# Side-chain swaps in a minibinder against a Rieske domain-containing protein

The target is a Rieske domain-containing protein.

Target sequence: MQYEQAQSMSVVYNLGLATRVPLGEGRTFTVGERTVAVFRTRSGALLATQAECPHQRGPLADGLLGGNVLVCPLHGYKFDIKTGLAVGHACGSLKTYTVELSDREEILLRVEDS

Starting binder sequence: MIKRKYYLDLGGDLYIKVIQESEEAPVVFMILNESLDDNSFYYGEITNPSDKPKIDEIVEFAKKAKSKEEIKNFIKKLLPDIEIEYYKVQ

Here is the predicted structure of the unmutated complex.
């Protein structure tokens, strides 16, 4: 009898050069069977979230990032992009992803299947 | 479908960001400074179809503005009924 157990697995995807995401903007990437929004702050920091807003699937990569606050472009729901937690409203949170630069300035995205 | 996207560096760490995903979508804007010590921004939406093109006038004014408050005040003058939100993140 095979028994299945949920495991926390971590896979690192190389999404190419960080310059694919302009400073202060976000871009959507296809990562395995999902889509992810990757943002680059003016200081060059990388941040990553699920691609769609949890309420109406607004495209978060087109959203507006001010400080750590990401604003969905469709209905203005706001989220702390580092934690995924809602800001100023009671709604669902965003899934966030660990993202960092390689030594060649490439986007390394870590995805945990749980 | 008409989409708008204006992501403008206005100088002095001042930025205006505008997005409209489709002709039917609201015009969403954010006015911010991008500095280590200022995580605050003004946010608003233009939903009335006849008002949506006015965002172009707002963007042109923003290119000459010196502060977030100047732009916000211009928007309120142009669109007296608009609600503009202020967020300050610690």
């Amino acid at each position: 009898m095979q028994y299945e157990q949920a495991q926390s697995m971590s896979v690192v995807y190389n999404l190419g050069l960080a310059t694919r995401v302009p400073l202060g903007e976000g871009r959507t990437f296809t990562v395995g069977e999902r889509t992810v929004a990757v943002f680059r702050t003016r200081s060059g920091a990388l941040l990553a979230t699920q691609a769609e807003c949890p309420h109406q699937r607004g495209p978060l990569a087109d959203g507006l990032l001010g400080g750590n606050v990401l604003v969905c472009p469709l209905h203005g729901y706001k989220f702390d992009i580092k934690t995924g937690l809602a800001v100023g409203h009671a709604c669902g949170s965003l899934k966030t992803y660990t993202v960092e630069l390689s030594d060649r300035e490439e986007i390394l995205l870590r995805v945990e299947d749980s | 479908m008409i989409k708008r996207k204006y992501y403008l560096d206005l100088g002095g760490d001042l930025y205006i960001k505008v997005i409209q995903e489709s002709e039917e979508a609201p015009v969403v804007f954010m006015i911010l400074n991008e500095s280590l010590d200022d995580n605050s921004f003004y946010y608003g939406e233009i939903t009335n179809p006849s008002d949506k093109p006015k965002i172009d006038e707002i963007v042109e004014f923003a290119k000459k503005a010196k502060s977030k408050e100047e732009i916000k005040n211009f928007i309120k003058k142009l669109l007296p009924d608009i609600e503009i939100e202020y967020y300050k993140v610690q």

All structures and outcomes here are model predictions, so experiments might show something different.

## Step 1: Phe29→Tyr and Glu34→His

With Phe29→Tyr and Glu34→His, the binder ranks worse than the starting design, which remains the reference, the best design so far. Phe29, on strand 3, only grazes target Leu64, while Glu34, in a loop, lies against target Arg42. The variant cannot be placed reliably on the target. Removing an acid beside an arginine may be costly, but either swap could be responsible.

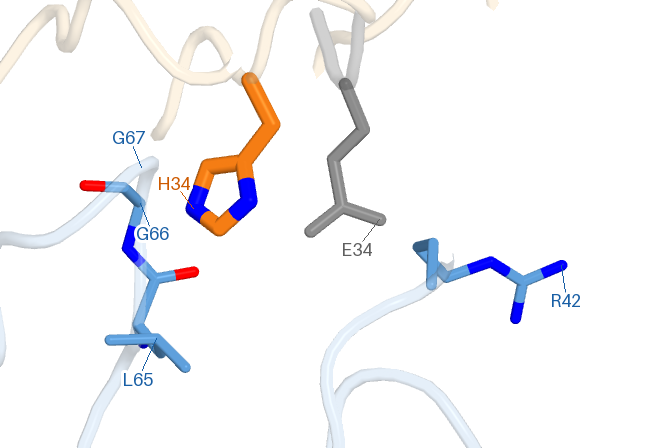
Glu34→His, overlaid on the reference pose near target Arg42 and Leu65, with the old side chain gray, the new one orange and target residues blue. Only one of the repeated predictions is pictured each time, with dashes for its possible hydrogen bonds; the discussion ignores those that don't recur across predictions.

## Step 2: Asn39→Gln

Asn39→Gln, on strand 4, outperforms the reference in silico and is kept. Asparagine has no stable contact, whereas glutamine, one methylene longer, just reaches target Gly67. Meanwhile, binder Val89 loses its contact with target Val69. These small changes do not explain the gain.

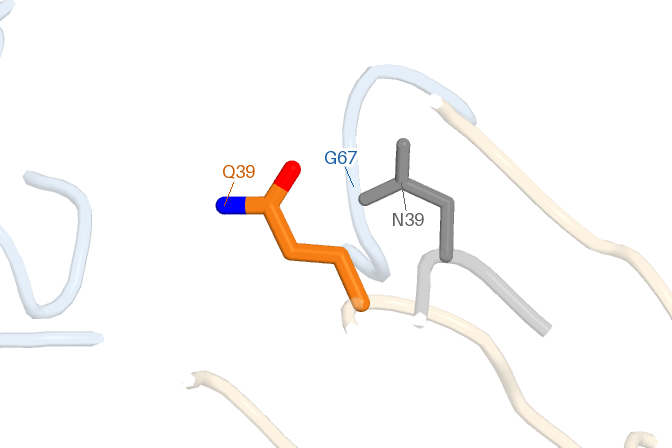
Asn39→Gln beside target Gly67.

## Step 3: Leu32→Ile

Leu32→Ile ranks better and becomes the reference. On strand 3, leucine only brushes target Leu65 and Gly66, while isoleucine rests against Gly66. Glycine leaves the backbone exposed, and a side chain that branches earlier may fit that flat surface more closely. The gain comes although binder Lys17 loses a hydrogen bond to the backbone of target Gly24.

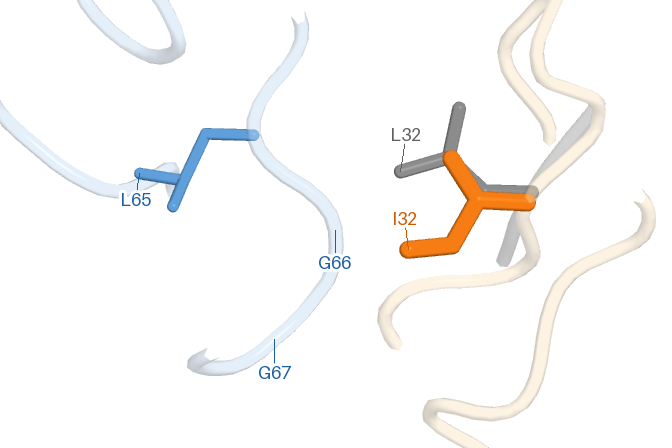
Leu32→Ile with target Leu65, Gly66 and Gly67.

## Step 4: Lys5→Ser and Glu45→Arg

Together, Lys5→Ser and Glu45→Arg rank far worse and are dropped. Lys5, on strand 1, sits near the like-charged target Arg27, and Glu45, on strand 4, skims target His75 and Gly76. Serine should relieve that repulsion, yet no dependable complex emerges. The cost of shortening one side chain cannot be separated from that of reversing the other's charge.

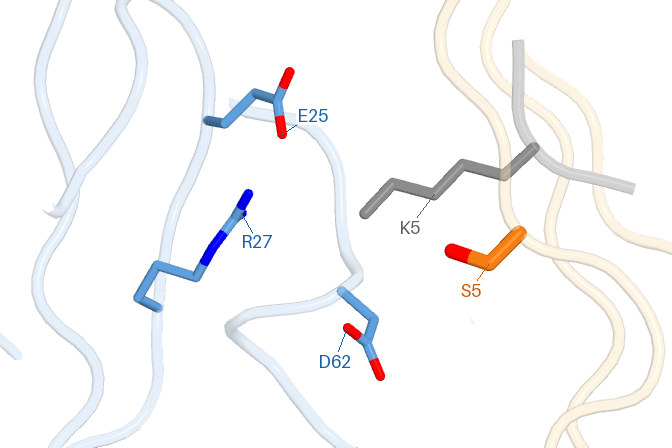
Lys5→Ser with target Glu25, Arg27 and Asp62.

## Step 5: Phe29→Tyr and Glu34→Gln

Pairing Phe29→Tyr with Glu34→Gln underperforms by a wide margin in silico, so the reference stands. Glutamine keeps the shape of Glu34 but offers target Arg42 no negative charge. The binding mode is again uncertain. Since step 1 also includes Tyr29, a hydroxyl added to the ring near target Leu64 is an equally possible cause.

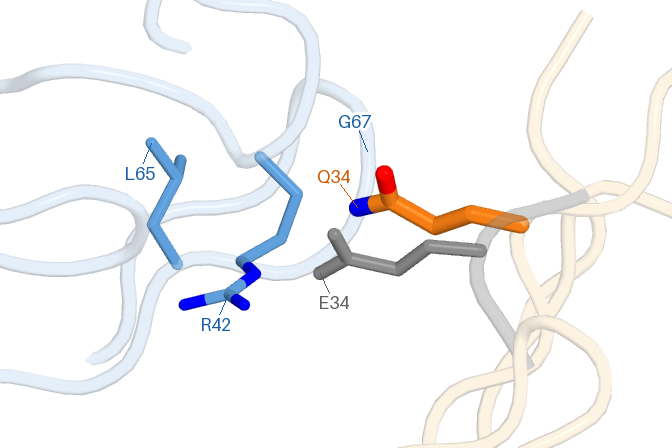
Glu34→Gln with target Arg42, Leu65 and Gly67.

## Step 6: Gln39→Tyr

Gln39→Tyr ranks far worse, and glutamine stays. In the current reference Gln39 has no lasting contact, and tyrosine only grazes target Gly67. Elsewhere, binder Tyr7 and Lys17 gain hydrogen bonds to target Arg42 and the Gly24 backbone, while binder Lys17 and Glu21 lose packing against target Leu64 and Leu74, respectively. Nothing at position 39 itself accounts for so large a drop.

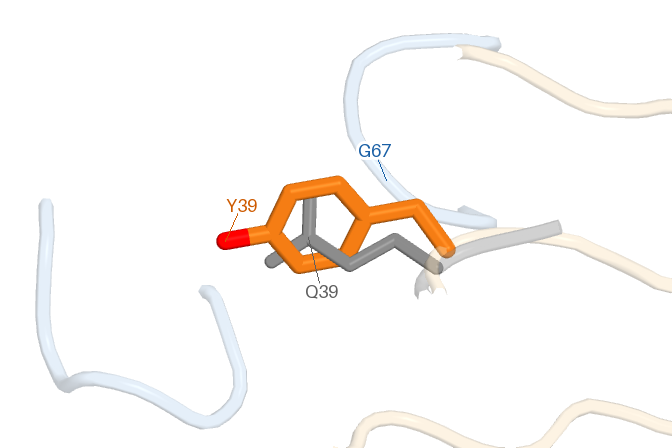
Gln39→Tyr beside target Gly67.

## Step 7: Ile19→Phe and Tyr43→Arg

The variant carrying Ile19→Phe and Tyr43→Arg ranks far worse and is set aside. On strand 2, Ile19 touches target Leu64 and Pro73; phenylalanine keeps Pro73 but trades Leu64 for Pro59 and Leu74. On strand 4, Tyr43 covers target Val71 and Lys78, whereas arginine lies along target His75 and Gly76 and hydrogen-bonds to the Leu74 backbone.

Binder Lys5 gains a salt bridge to target Asp62, but binder Lys17 and Met30 both lose target Leu65. The binder appears to shift, and its new contacts probably do not repay the lost ones.

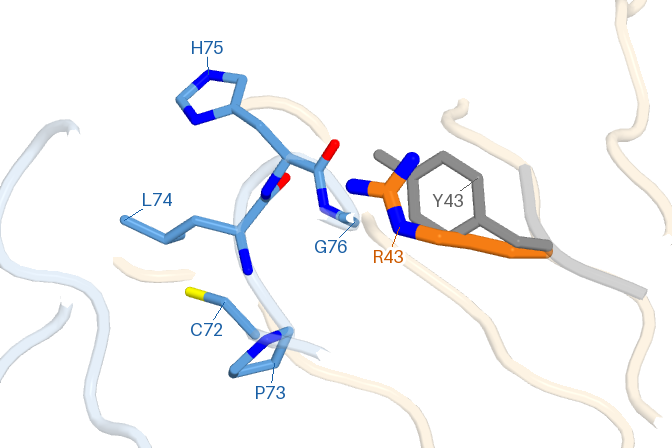
Tyr43→Arg near target Leu74, His75 and Gly76, with the old binder overlaid on the new pose.

## Step 8: Met30→Leu and Glu34→Trp

Met30→Leu with Glu34→Trp underperforms heavily in silico, and neither is kept. Met30, on strand 3, stretches over target Leu64, Leu65 and Gly66, and Glu34 meets target Arg42. The variant has no trustworthy placement. Branched leucine may lack methionine's reach, and bulky, neutral tryptophan may be a poor substitute for the acid.

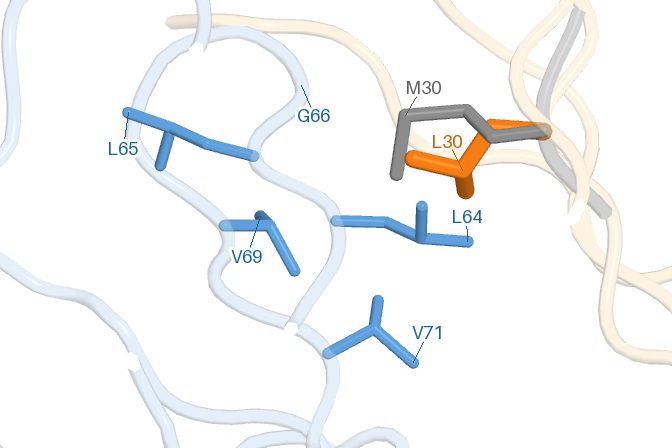
Met30→Leu with target Leu64, Leu65, Gly66 and Val71.

## Step 9: Tyr7→Asn and Asp9→Asn

Tyr7→Asn and Asp9→Asn, both on strand 1, rank better and are carried forward. Tyr7 leans on target Gly24 and Glu25, whereas the smaller Asn7 hydrogen-bonds to Glu25, a natural partner for an amide donor. Position 9 has no steady contact before or after, and binder Lys17 now lies near the like-charged target Arg42. The new hydrogen bond is a plausible cause, though removing the charge of Asp9 could also contribute.

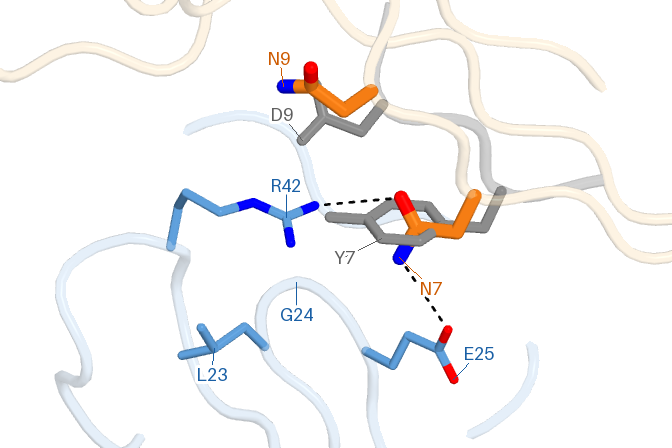
Tyr7→Asn and Asp9→Asn with target Leu23, Gly24, Glu25 and Arg42.

## Step 10: Lys17→Arg and Glu21→Arg

The design ranks worse with Lys17→Arg and Glu21→Arg, so both are discarded. Lys17, on strand 2, hydrogen-bonds to the backbones of target Gly24 and Leu65 and touches Leu64; arginine retains only the Leu65 bond. In a binder loop, Arg21 turns a repulsion with target Asp62 into a salt bridge but gives up target Leu74. Target Arg42 also switches its salt bridge from binder Glu34 to Asp13. An attractive new charge pair evidently need not outweigh losses around it.

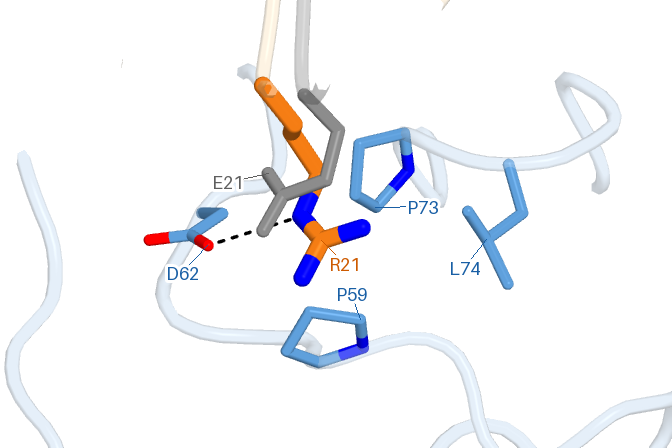
Glu21→Arg with target Pro59, Asp62, Pro73 and Leu74.

## Step 11: Glu34→Asp and Val89→Phe

Glu34→Asp plus Val89→Phe underperforms in silico, leaving the reference unchanged. Glu34 forms a salt bridge with target Arg42, which the shorter aspartate scarcely reaches. Near the binder's C-terminus, Phe89 adds target Gly66 to valine's Gly67 contact, while binder Ile32 loses Gly66. Length may matter as well as charge at position 34, although phenylalanine could share the blame.

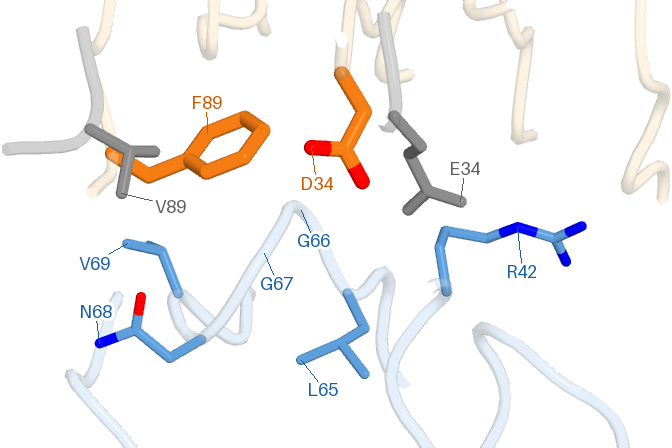
Glu34→Asp and Val89→Phe with target Arg42, Gly66 and Gly67.

## Step 12: Gln39→Tyr and Val89→Glu

Gln39→Tyr with Val89→Glu ranks about level with the reference and is not adopted. Tyrosine lies against target Gly67, as Gln39 now does, while Glu89 loses valine's contact with that glycine. Compare step 6, where Tyr39 alone ranks far worse: its effect seems to depend on the rest of the binder.

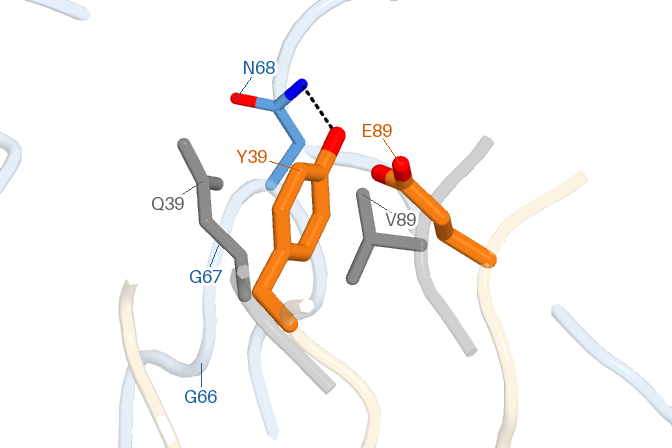
Gln39→Tyr and Val89→Glu with target Gly66, Gly67 and Asn68.

## Step 13: Glu21→Met and Glu34→Val

Combining Glu21→Met and Glu34→Val ranks far worse, so both glutamates stay. Met21 keeps the contacts with target Pro59, Pro73 and Leu74 and escapes the like charge of Asp62. Val34 still touches target Arg42 but cannot form the salt bridge, a likely contributor to the drop. Binder Lys5 also changes partner, from target Glu25 to Asp62.

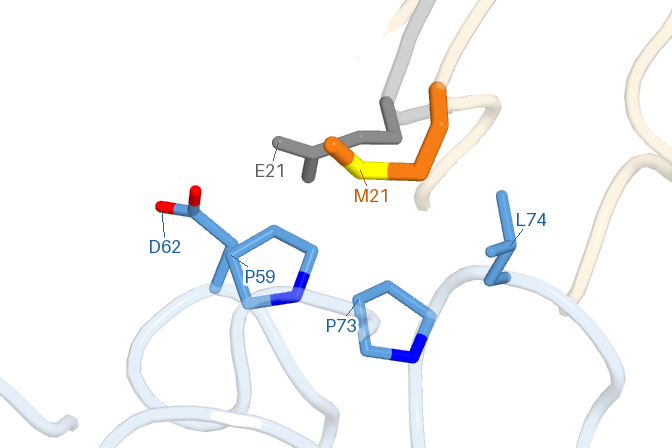
Glu21→Met with target Pro59, Asp62, Pro73 and Leu74.

## Step 14: Lys5→His and Glu21→His

In silico, Lys5→His with Glu21→His underperforms and is not retained. Lys5 forms a salt bridge with target Glu25, which the shorter, mostly neutral histidine only brushes. His21 keeps target Pro59 and Leu74 but loses Asp62 and Pro73. Both swaps remove a like-charge pairing, but the lost contacts may matter more.

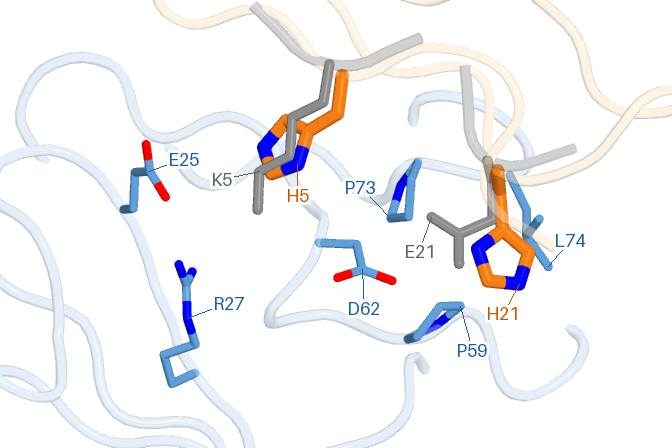
Lys5→His and Glu21→His with target Glu25, Arg27, Pro59 and Asp62.

## Step 15: Met30→Ala

On its own, Met30→Ala ranks far worse and is rejected. A methyl group cannot span target Leu64, Leu65 and Gly66 as methionine does, and the variant finds no well-defined position on the target. This suggests that the long, flexible, nonpolar side chain is an anchor, which also fits step 8.

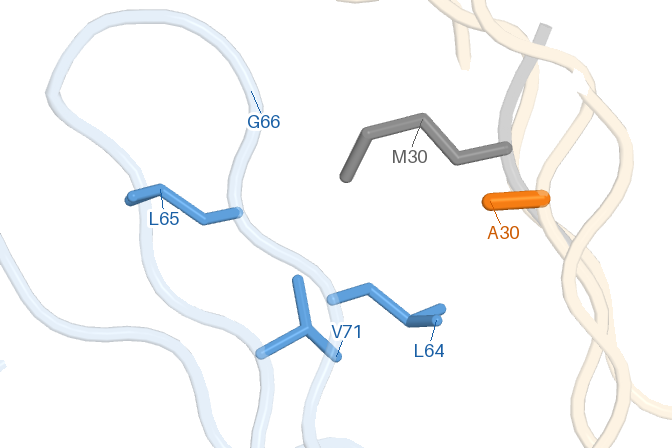
Met30→Ala with target Leu64, Leu65, Gly66 and Val71.

## Step 16: Glu34→Leu

Glu34→Leu sharply underperforms in silico, and the reference holds. Leucine cannot replace the salt bridge to target Arg42, and the modelled complex is too uncertain to read new contacts from. This swap isolates position 34. Alongside the paired swaps to His, Gln, Trp, Asp and Val, it points to a need for both negative charge and reach.

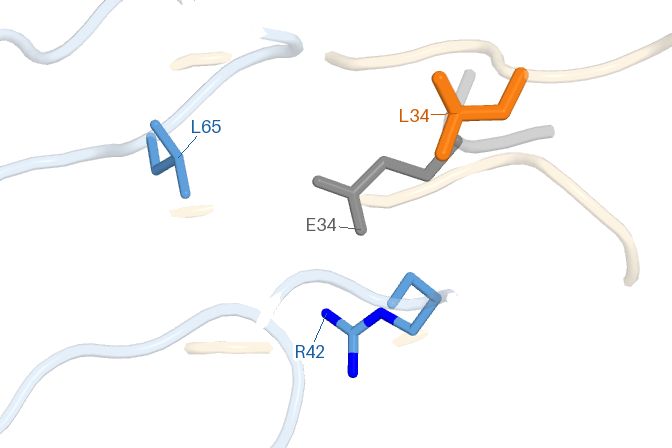
Glu34→Leu, overlaid on the reference pose near target Arg42 and Leu65.

## Step 17: Ile32→Gln

Ile32→Gln ranks worse, so isoleucine remains. Firm contact with target Gly66 gives way to glancing contact with Leu65, Gly66 and Gly67. Leucine is also loose here, so isoleucine's shape probably matters in addition to its nonpolar character.

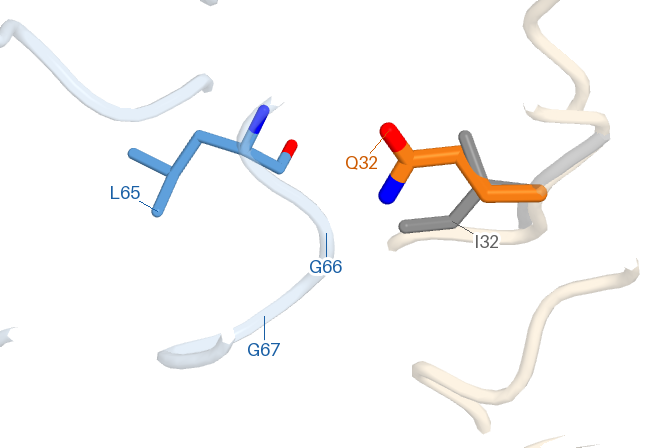
Ile32→Gln with target Leu65, Gly66 and Gly67.

## Step 18: Val28→Gln and Val89→Ile

The design with Val28→Gln and Val89→Ile outperforms the reference in silico and replaces it. On strand 3, Val28 touches target Leu64; the longer glutamine instead hydrogen-bonds to the backbone of target Cys72 and rests against Pro73. Ile89 meets target Val69 in place of Gly67, and binder Lys17 loses its contact with target Leu64. The backbone bond, the nonpolar contact or both could supply the gain.

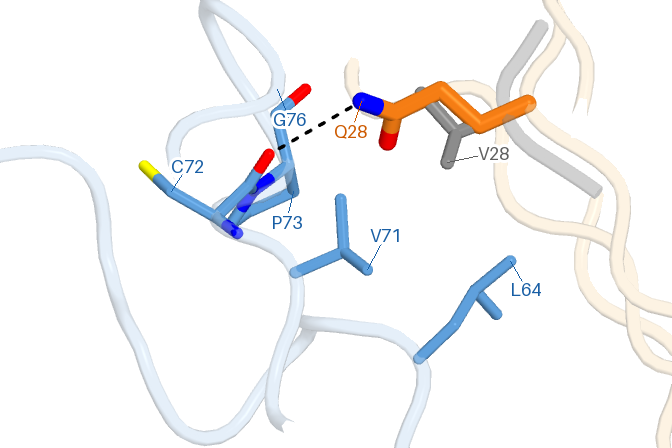
Val28→Gln with target Leu64, Cys72 and Pro73.

## Step 19: Lys17→Gln

Lys17→Gln ranks better and is kept. Glutamine preserves the hydrogen bonds to the backbones of target Gly24 and Leu65, adds one to Arg42 and restores contact with Leu64. Unlike lysine, a neutral amide can accept as well as donate hydrogen bonds, which probably suits a site beside arginine. Binder Asn7 also gains bonds to target Arg42 and the Leu23 backbone, and binder Glu34 to the backbone of target Gly67, while binder Glu21 loses target Leu74.

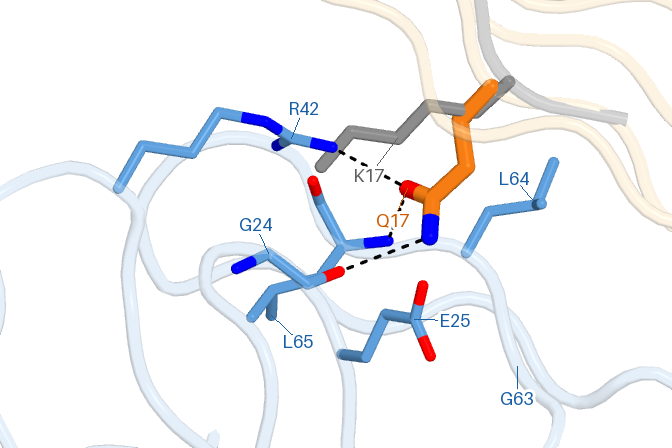
Lys17→Gln with target Gly24, Arg42, Leu64 and Leu65.

## What this target wants from a binder

The design from step 19 is the best overall and ranks far better than the start. It carries Tyr7→Asn, Asp9→Asn, Lys17→Gln, Val28→Gln, Leu32→Ile, Asn39→Gln and Val89→Ile, and its interface is predicted with confidence.

Final binder sequence: MIKRKYNLNLGGDLYIQVIQESEEAPVQFMIINESLDDQSFYYGEITNPSDKPKIDEIVEFAKKAKSKEEIKNFIKKLLPDIEIEYYKIQ

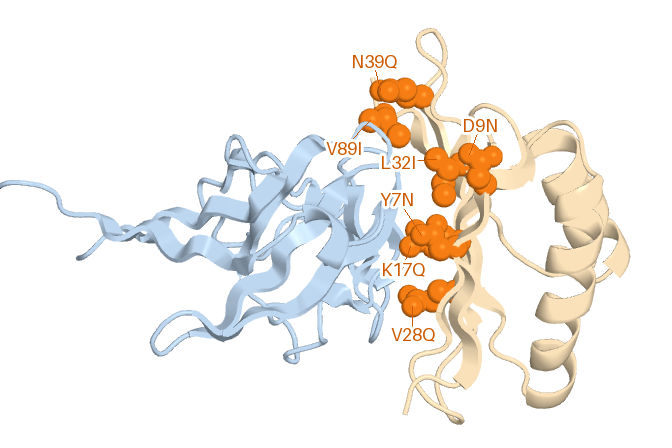
The final complex, with the target pale blue, the binder pale orange and side chains that differ from the start as orange spheres.

The predictions favor close nonpolar cover over target Leu64, Leu65 and Gly66, with long, flexible methionine at binder position 30 and β-branched isoleucine at 32. Binder Ile19, Phe41, Tyr43 and Ile89 surround this patch and extend it to target Gly67, Val69 and Val71. Binder Glu85 and Tyr87 engage target Lys78, although no swap tests them.

Around target Arg42, the predictions favor full-length glutamate at binder position 34 and glutamine at 17. Amides at 7 and 28 also bond to the target's backbone, though each arrives with another swap, and Gln39 helps for no clear structural reason.

The changes to avoid are shortening Met30, replacing Glu34 and loosening the fit at 32. On the evidence of paired swaps, the predictions also disfavor Phe19 with Arg43, and they give no support for replacing binder Lys5 or Glu21 merely because a like charge lies nearby.